The target is the bacterial iron-sulfur cluster assembly protein CyaY.

Target sequence: MDDKEFSALAEAALARIEAALEAAEADIDFELAAGGVLEVEFADGSKIVVNRHGVAREIWVAARSGGFHFRWDGNVWRDTRDNAELMDKLSLLASQQAGAQLILR

Starting antibody Fv, numbered sequentially along each chain: VH: QVQLVQSGAEVKKPGSSVKVSCKASGYTFTNHAISWVRQAPGQGLEYLGIILTLMDYANYNEKFKGRVTITADKSTSTAYMELSSLRSEDTAVYYCARDLTNTADYSYAFDVWGQGTMVTVSS VL: DVVMTQSPLSLPVTLGQPASISCRSSQSLSGRRRNIYLYWFQQRPGQSPRRLIYKASNRASGVPDRFSGSGSGTDFTLKISRVEAEDVGVYYCMQKLGWTRTFGQGTKLEIK

Here is the predicted structure of the unmutated complex.
Amino acid sequence: MDDKEFSALAEAALARIEAALEAAEADIDFELAAGGVLEVEFADGSKIVVNRHGVAREIWVAARSGGFHFRWDGNVWRDTRDNAELMDKLSLLASQQAGAQLILR
Amino acid sequence: QVQLVQSGAEVKKPGSSVKVSCKASGYTFTNHAISWVRQAPGQGLEYLGIILTLMDYANYNEKFKGRVTITADKSTSTAYMELSSLRSEDTAVYYCARDLTNTADYSYAFDVWGQGTMVTVSS
Amino acid sequence: DVVMTQSPLSLPVTLGQPASISCRSSQSLSGRRRNIYLYWFQQRPGQSPRRLIYKASNRASGVPDRFSGSGSGTDFTLKISRVEAEDVGVYYCMQKLGWTRTFGQGTKLEIK
């Protein structure tokens, strides 16, 4: 996977995450900052940060429970440790920090 | 016709456990969390905890941590609340209620309640 | 922990007169996107609680327009413009911040 292909896939993933957060209408705040860093802030002040790592060809997620790394498998982004799909893992992480069931699609 | 139907009243001895069921119908069970609330006779409402039914993830009021277990069975669309080491002060009506989802409006928070289950703890 | 304080705890009202119930939280319930995490419930004698108001000021479906909610931050009010016989019961405010849900002590509304 070259730099252009990774950037396109990662940008699409971040755009999908942003759209899902907007649709959720929970008490969360989020911002896609310069450099493609998505910061999500929850009502209790905790955060989730979603970033891309070009050298690794990964999407990185920092949440209260820890750091998570995702790689493209040709179809979806998969957690490098447990193979969970990115949007499913984000749904779990966001729900834990929101105190509500958030299903990010 | 969204409905939460709870199991029948129970009489228990101190030190035992009780498990109350809450069967959901009229909606997709895994689209909503289920919360549990109790009310002792003549008293106010007290929150016990919540189950995120899609994720099979529970969170509990700190007052009840270690004694309460909340679970869900997706195949039967039923949530359960189990309270152990029962004391006389646990005598209450126990309610389940439908809670938040990201469809995605707080208008769903506690919008449907079960009929309540009386649990009496007596010697 | 968030503490929710209601006043009065007992509210005798003459039929047809207005009623007002106060709820105060120990923390701000004002969220982002104009969300306010304050709810009102009614419990008639012998019944399960019924949601009246969500997000401080929005009436739930089927709730008469004589019920209204207002407030922001830490101070909230439920008003009944003209009390009717079926309004007898206990009224609770509730907060929802994160994982917690905390009810006020309840206000028992009675007809004088």

All structures and outcomes described here are computed predictions, and none has been measured in an experiment.

## Mutant 1

Q: What does heavy T53K with light W99Y/R101G do to the starting design?

A: The mutant is predicted to bind more weakly. In the starting design, the backbone of heavy Thr53 hydrogen-bonds to target Gln101. Light Trp99 lies against target Gln96 and Gly99 and bonds to the former's backbone, while light Arg101 bonds to the latter's. The mutant cannot be placed reliably, so its new contacts are unknown, and no single mutation can be blamed. The starting design remains the incumbent, the best so far.

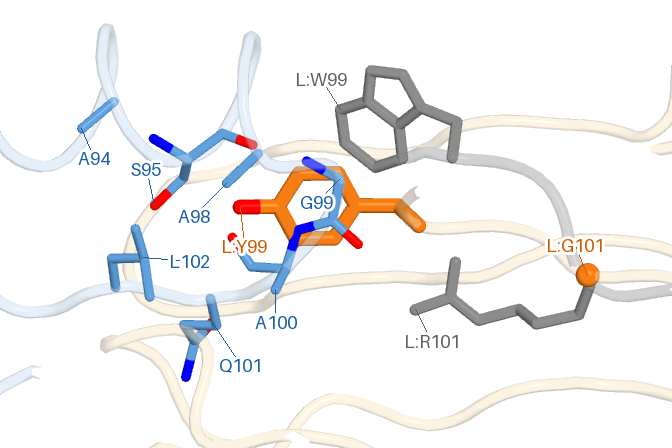
Light W99Y/R101G near target Ser95, Gly99 and Gln101, with old side chains gray, new ones orange and target residues blue. Dashes in these pictures mark polar contacts in a single prediction; some don't hold up in repeat predictions, and the text doesn't count them.

## Mutant 2

Q: How does light W99G fare alone?

A: Computed binding goes down. Glycine has no ring to cover target Gln96 and Gly99 and no side chain to offer a hydrogen bond. The resulting pose is uncertain, but the loss suggests that the tryptophan side chain helps hold the complex together.

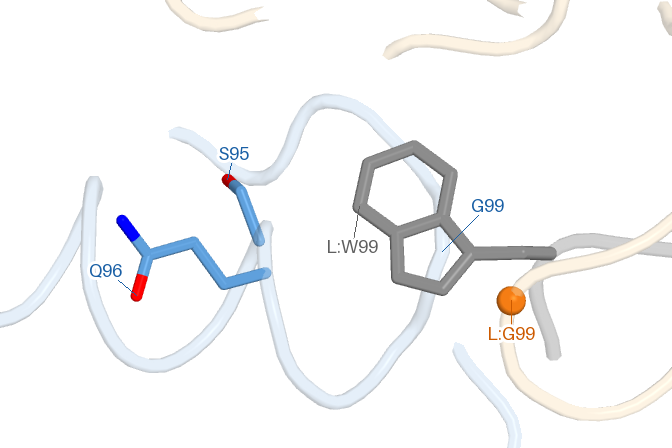
Light W99G beside target Ser95, Gln96 and Gly99.

## Mutant 3

Q: What follows from heavy M55E/Y57N with light G98K?

A: The result is a predicted loss, with no dependable pose. In the incumbent, heavy Met55 rests against target Ser91, Leu92, Ser95 and Gln101, and heavy Tyr57 against target Gln96. Light Gly98 only grazes target Ala98 and Gly99. Charged and small polar groups may suit this partly nonpolar surface poorly, though the three effects cannot be separated.

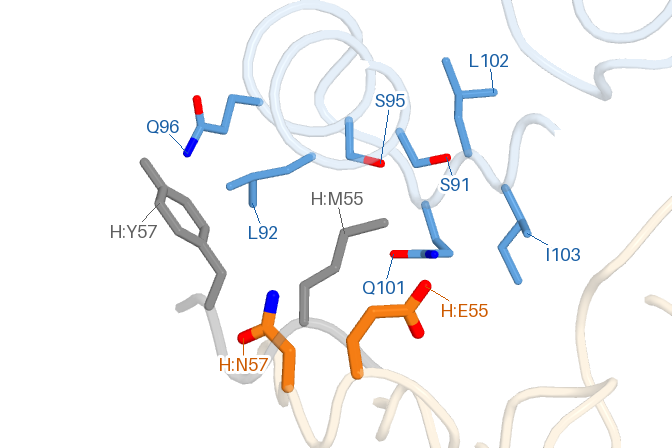
Heavy M55E/Y57N near target Leu92, Ser95, Gln96 and Gln101.

## Mutant 4

Q: How does heavy T53S/Y57G with light R101K compare with the incumbent?

A: The predicted effect is negative, and the binder's position becomes unclear. Serine could in principle keep the backbone bond from heavy Thr53 to target Gln101. Glycine, however, removes the ring that meets target Gln96, and lysine may not reproduce the bond from light Arg101 to the backbone of target Gly99. Any of the mutations could contribute.

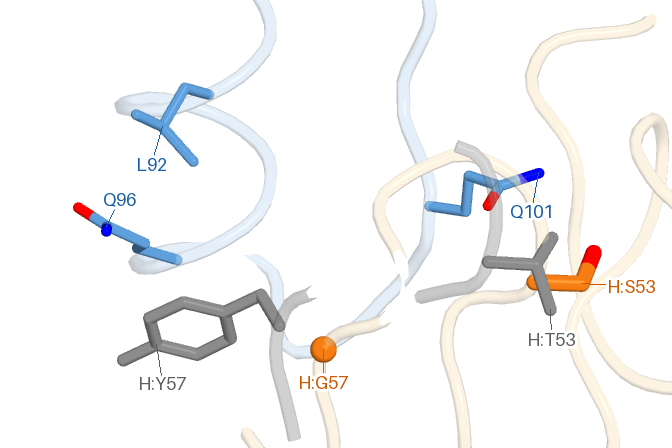
Heavy T53S/Y57G with target Leu92, Gln96 and Gln101.

## Mutant 5

Q: What happens with heavy M55L and light R33Y/K96L?

A: The modelled interface improves, and this mutant becomes the incumbent. Where methionine lay along the helix around target Leu92, heavy Leu55 meets target Ile103 and bonds through its backbone to target Gln101. Light Tyr33 gives up arginine's salt bridge to target Glu22, but lies along target Asp27, Ile28 and Asp29, with hydrogen bonds to Asp27 and Glu41.

Light Lys96 hardly reached target Ala98, and its replacement makes no lasting contact. Meanwhile, the backbone pairing of heavy Asn102 shifts from target Gln101 to Ile103. The credit belongs to the mutations as a set.

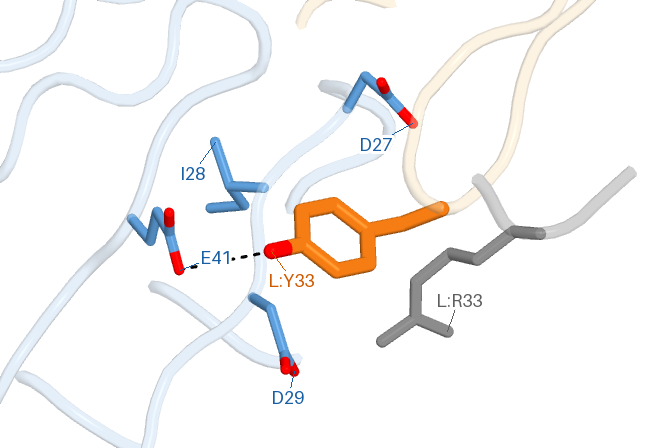
Light R33Y beside target Asp27, Ile28, Asp29 and Glu41.

## Mutant 6

Q: What is the effect of heavy A104G with light Y33R/G98L?

A: Computed binding goes up, and all three mutations carry forward. The restored light Arg33 trades tyrosine's contacts for hydrogen bonds to the backbone of target Leu21, Ala24 and Ile28, a different role from its original salt bridge. Light Leu98 reaches target Ala43 and Asp44, whereas glycine only brushed target Gly99. Heavy Gly104 loses alanine's packing against target Ala26 and keeps only faint contacts.

Nearby, light Arg32 gains a salt bridge to target Asp27 and packing against Ile28 and Asp29. A closer fit along this acidic stretch may explain the gain, although no mutation is isolated.

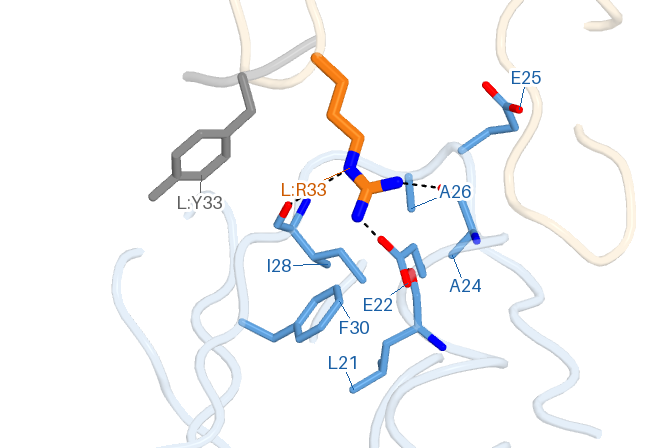
Light Y33R among target Leu21, Glu22, Ala24 and Ile28.

## Mutant 7

Q: Where does heavy Y57K/L100V with light G31E lead?

A: It leads to a large predicted loss, without a trustworthy pose. Lysine replaces the ring against target Gln96, and valine shortens the side chain against target Ala100. Light Gly31 sits at the edge of target Asp27, so a glutamate there might be repelled. Each is a plausible cause.

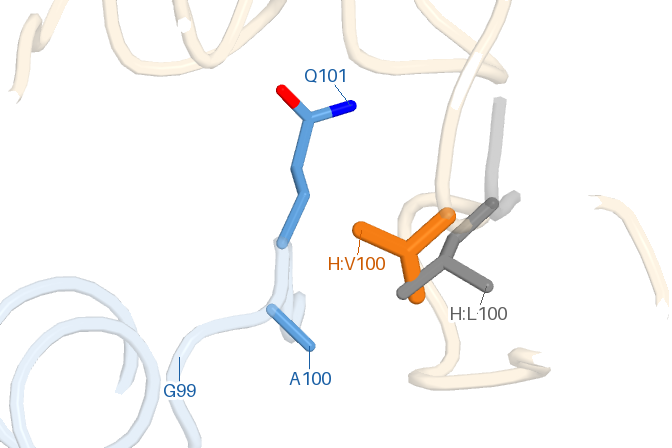
Heavy L100V near target Gly99, Ala100 and Gln101.

## Mutant 8

Q: What does light R33G do by itself?

A: The modelled interface deteriorates sharply, and no clear binding mode emerges. Arginine's long side chain ends in hydrogen-bond donors well suited to the backbone carbonyls of target Leu21, Ala24 and Ile28. Glycine offers neither these bonds nor the packing that tyrosine supplied earlier, which probably accounts for the loss.

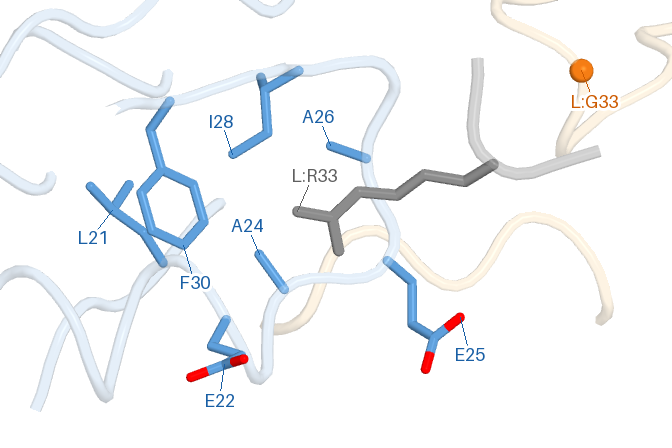
Light R33G with target Leu21, Ala24 and Ile28.

## Mutant 9

Q: How does the design respond to heavy L55K?

A: It is predicted to bind much more weakly. Heavy Leu55 nestles against target Gln101 and Ile103, and its backbone bonds to the glutamine. Lysine's placement is uncertain, but a charge is probably costly beside the nonpolar isoleucine. The loss with glutamate here in mutant 3 fits that reading, although other mutations accompanied it.

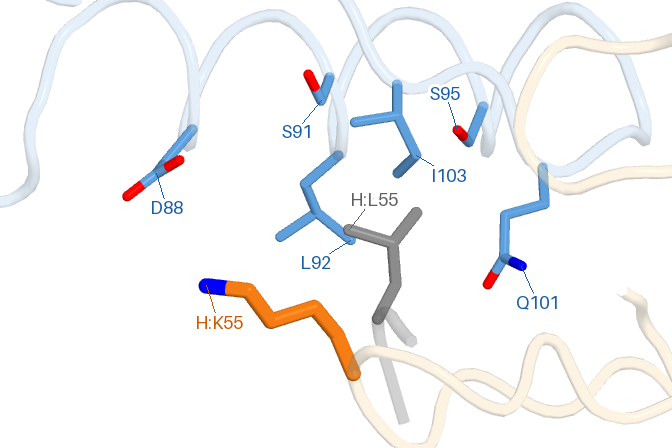
Heavy L55K near target Leu92, Gln101 and Ile103.

## Mutant 10

Q: What comes of heavy Y106D?

A: The predicted effect is strongly negative, and the complex cannot be modelled with confidence. Heavy Tyr106 leans on target Ala26, between the acidic Glu25 and Asp27. Aspartate removes the broad ring and brings another negative charge, so lost packing and repulsion may both play a part.

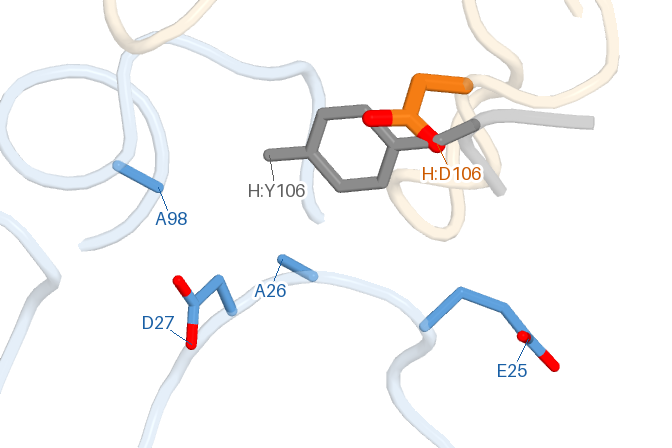
Heavy Y106D beside target Glu25, Ala26 and Asp27.

## Mutant 11

Q: How does light W99F compare with the incumbent?

A: This mutant is predicted to bind more tightly and takes over as incumbent. Phenylalanine keeps the packing against target Gln96 and Gly99 but loses tryptophan's hydrogen bond to the Gln96 backbone. Neighbouring light Leu98 gains contact with target Ala98. Taken with mutant 2, this suggests that a well-fitting ring matters more here than the hydrogen bond.

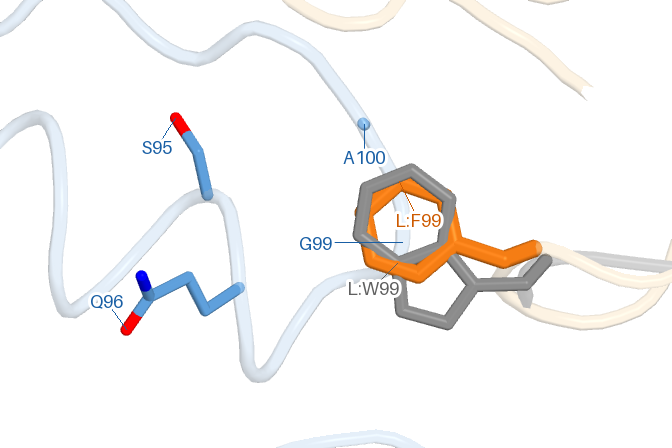
Light W99F with target Ser95, Gln96, Gly99 and Ala100.

## Mutant 12

Q: What happens with heavy L52A/Y57S/D105N?

A: Computed binding goes down steeply, leaving the pose unresolved. In the incumbent, heavy Leu52 contacts target Ala100 and Gln101, heavy Tyr57 covers target Leu92 and Gln96, and heavy Asp105 touches target Glu25. Neutralizing the aspartate might ease repulsion, but any such benefit appears to be outweighed, perhaps by shrinking two packing side chains at once.

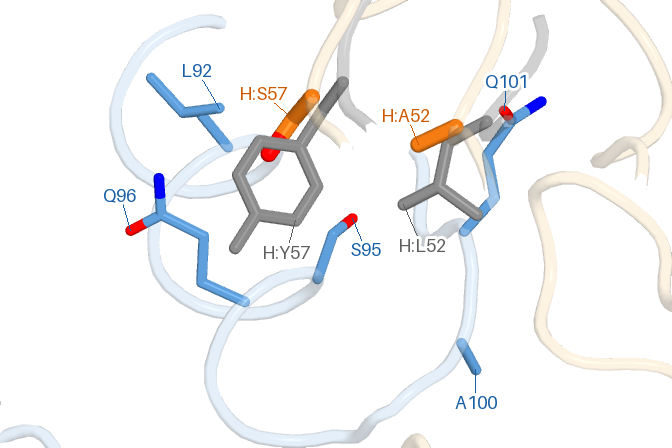
Heavy L52A/Y57S near target Leu92, Gln96, Ala100 and Gln101.

## Mutant 13

Q: What is the effect of heavy N102Y?

A: The modelled interface deteriorates markedly. Tyrosine retains asparagine's packing against target Gln101 and Ile103 and its backbone pairing with Ile103, but loses the hydrogen bond to Gln101. Heavy Leu55 also lets go of that glutamine, and light Leu98 of target Asp44. The compact amide seems to fit a polar network that the bulky ring disturbs.

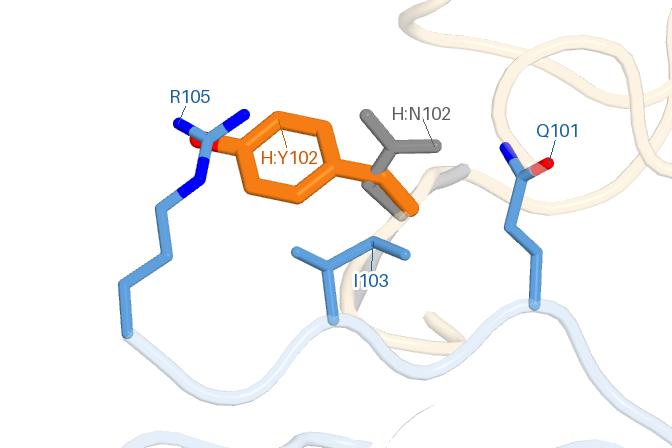
Heavy N102Y beside target Gln101, Ile103 and Arg105.

## Mutant 14

Q: How does heavy T101D/Y106D with light F99G fare?

A: It is predicted to bind far more weakly. Heavy Asp101, like threonine, only skims target Gln101. Heavy Asp106 loses tyrosine's hold on target Ala26, and light Gly99 replaces ring packing against target Gln96 and Gly99 with glancing contacts. Light Tyr37 also loses its hydrogen bond to target Asp27, and light Leu98 its contact with target Asp44. Removing either ring was unfavorable alone, so both are likely contributors.

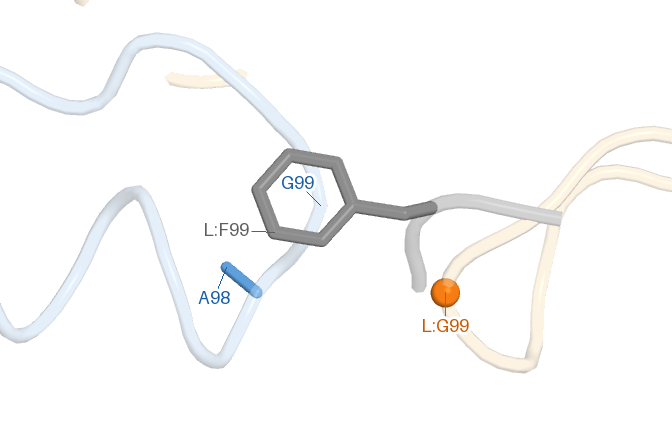
Light F99G near target Ala98 and Gly99.

## Mutant 15

Q: What does light Y37I/L98I/F99W do?

A: The outcome is a large predicted loss. Light Ile37 loses tyrosine's hydrogen bond and packing with target Asp27. Light Ile98 touches target Ala43 and Asp44 in place of Asp44 and Ala98, while light Trp99 recovers its bond to the backbone of target Gln96.

Light Arg32 also loses its salt bridge to target Asp27 and its packing against Ile28 and Asp29. Disruption around this loop is a reasonable suspect, on top of undoing the gain from mutant 11.

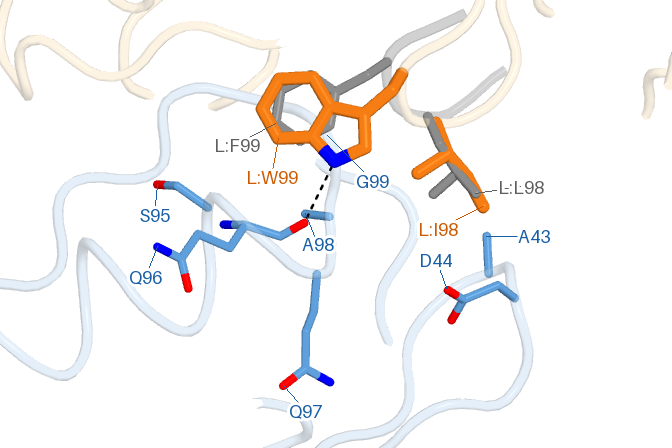
Light L98I/F99W with target Ala43, Asp44, Gln96 and Gly99.

## Mutant 16

Q: What follows from heavy L100P/D105S with light F99G?

A: Computed binding falls a long way, and no reliable arrangement is found. The mutations replace side chains that meet target Ala100, Glu25, and the Gln96 and Gly99 patch, respectively. Proline may also distort the heavy loop. Its own cost is unknown, however, because glycine at light position 99 is already unfavorable by itself.

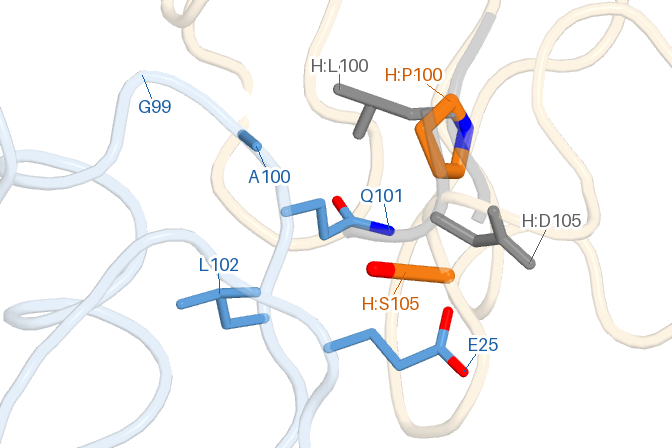
Heavy L100P/D105S near target Glu25, Ala100 and Gln101.

## Mutant 17

Q: How does the design respond to heavy T101N?

A: The predicted effect is positive, and the mutation is kept. Both threonine and asparagine make only marginal contact with target Gln101, and heavy Leu100 loses its packing against target Ala100. The contacts do not explain this gain.

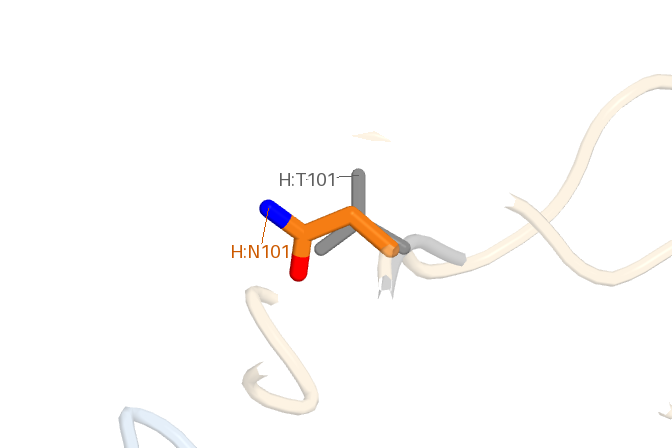
Heavy T101N, with no target residue close enough to be drawn.

## The final design

Mutant 17 is the best overall and is predicted to bind far more tightly than the starting design, with a confidently modelled interface. It carries heavy M55L/T101N/A104G and light K96L/G98L/W99F, with light position 33 back at its original arginine.

Final sequence: VH: QVQLVQSGAEVKKPGSSVKVSCKASGYTFTNHAISWVRQAPGQGLEYLGIILTLLDYANYNEKFKGRVTITADKSTSTAYMELSSLRSEDTAVYYCARDLNNTGDYSYAFDVWGQGTMVTVSS VL: DVVMTQSPLSLPVTLGQPASISCRSSQSLSGRRRNIYLYWFQQRPGQSPRRLIYKASNRASGVPDRFSGSGSGTDFTLKISRVEAEDVGVYYCMQLLLFTRTFGQGTKLEIK

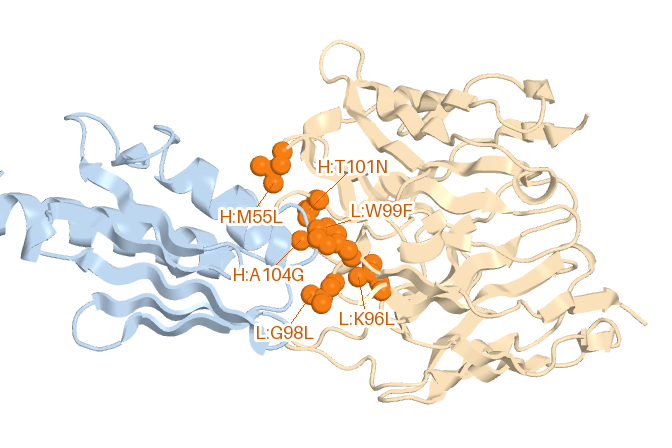
The whole final complex, with the target pale blue, the binder pale orange and side chains that differ from the start as orange spheres.

## What this target wants

Around target Gln101 and Ile103, the predictions favor hydrogen bonds surrounded by nonpolar packing. The backbones of heavy Thr30, Thr53, Leu54 and Leu55 bond to the glutamine, and leucines at heavy positions 52, 54 and 55 supply the packing. Heavy Asn102 adds a small amide and pairs with the backbone of target Ile103.

Along the target's acidic stretch, the predictions favor arginines and tyrosines. Light Arg32 forms salt bridges with target Asp27, Asp29 and Glu41, while light Arg33 holds the nearby target backbone. Light Tyr37 and heavy Tyr106 both lie against target Asp27 and hydrogen-bond to it, and heavy Thr103 pairs with the backbone of target Glu25 and Ala26.

Over target Gln96 and Gly99, the preferred residue at light position 99 is phenylalanine, ahead of tryptophan. Heavy Tyr57 and light Leu98 extend the packing, though neither is tested alone. Asparagine is favored over threonine at heavy position 101, for reasons that remain unclear.

The clearest things to avoid, each predicted to weaken binding by itself, are glycine at light position 33 or 99, lysine at heavy 55, tyrosine at heavy 102 and aspartate at heavy 106.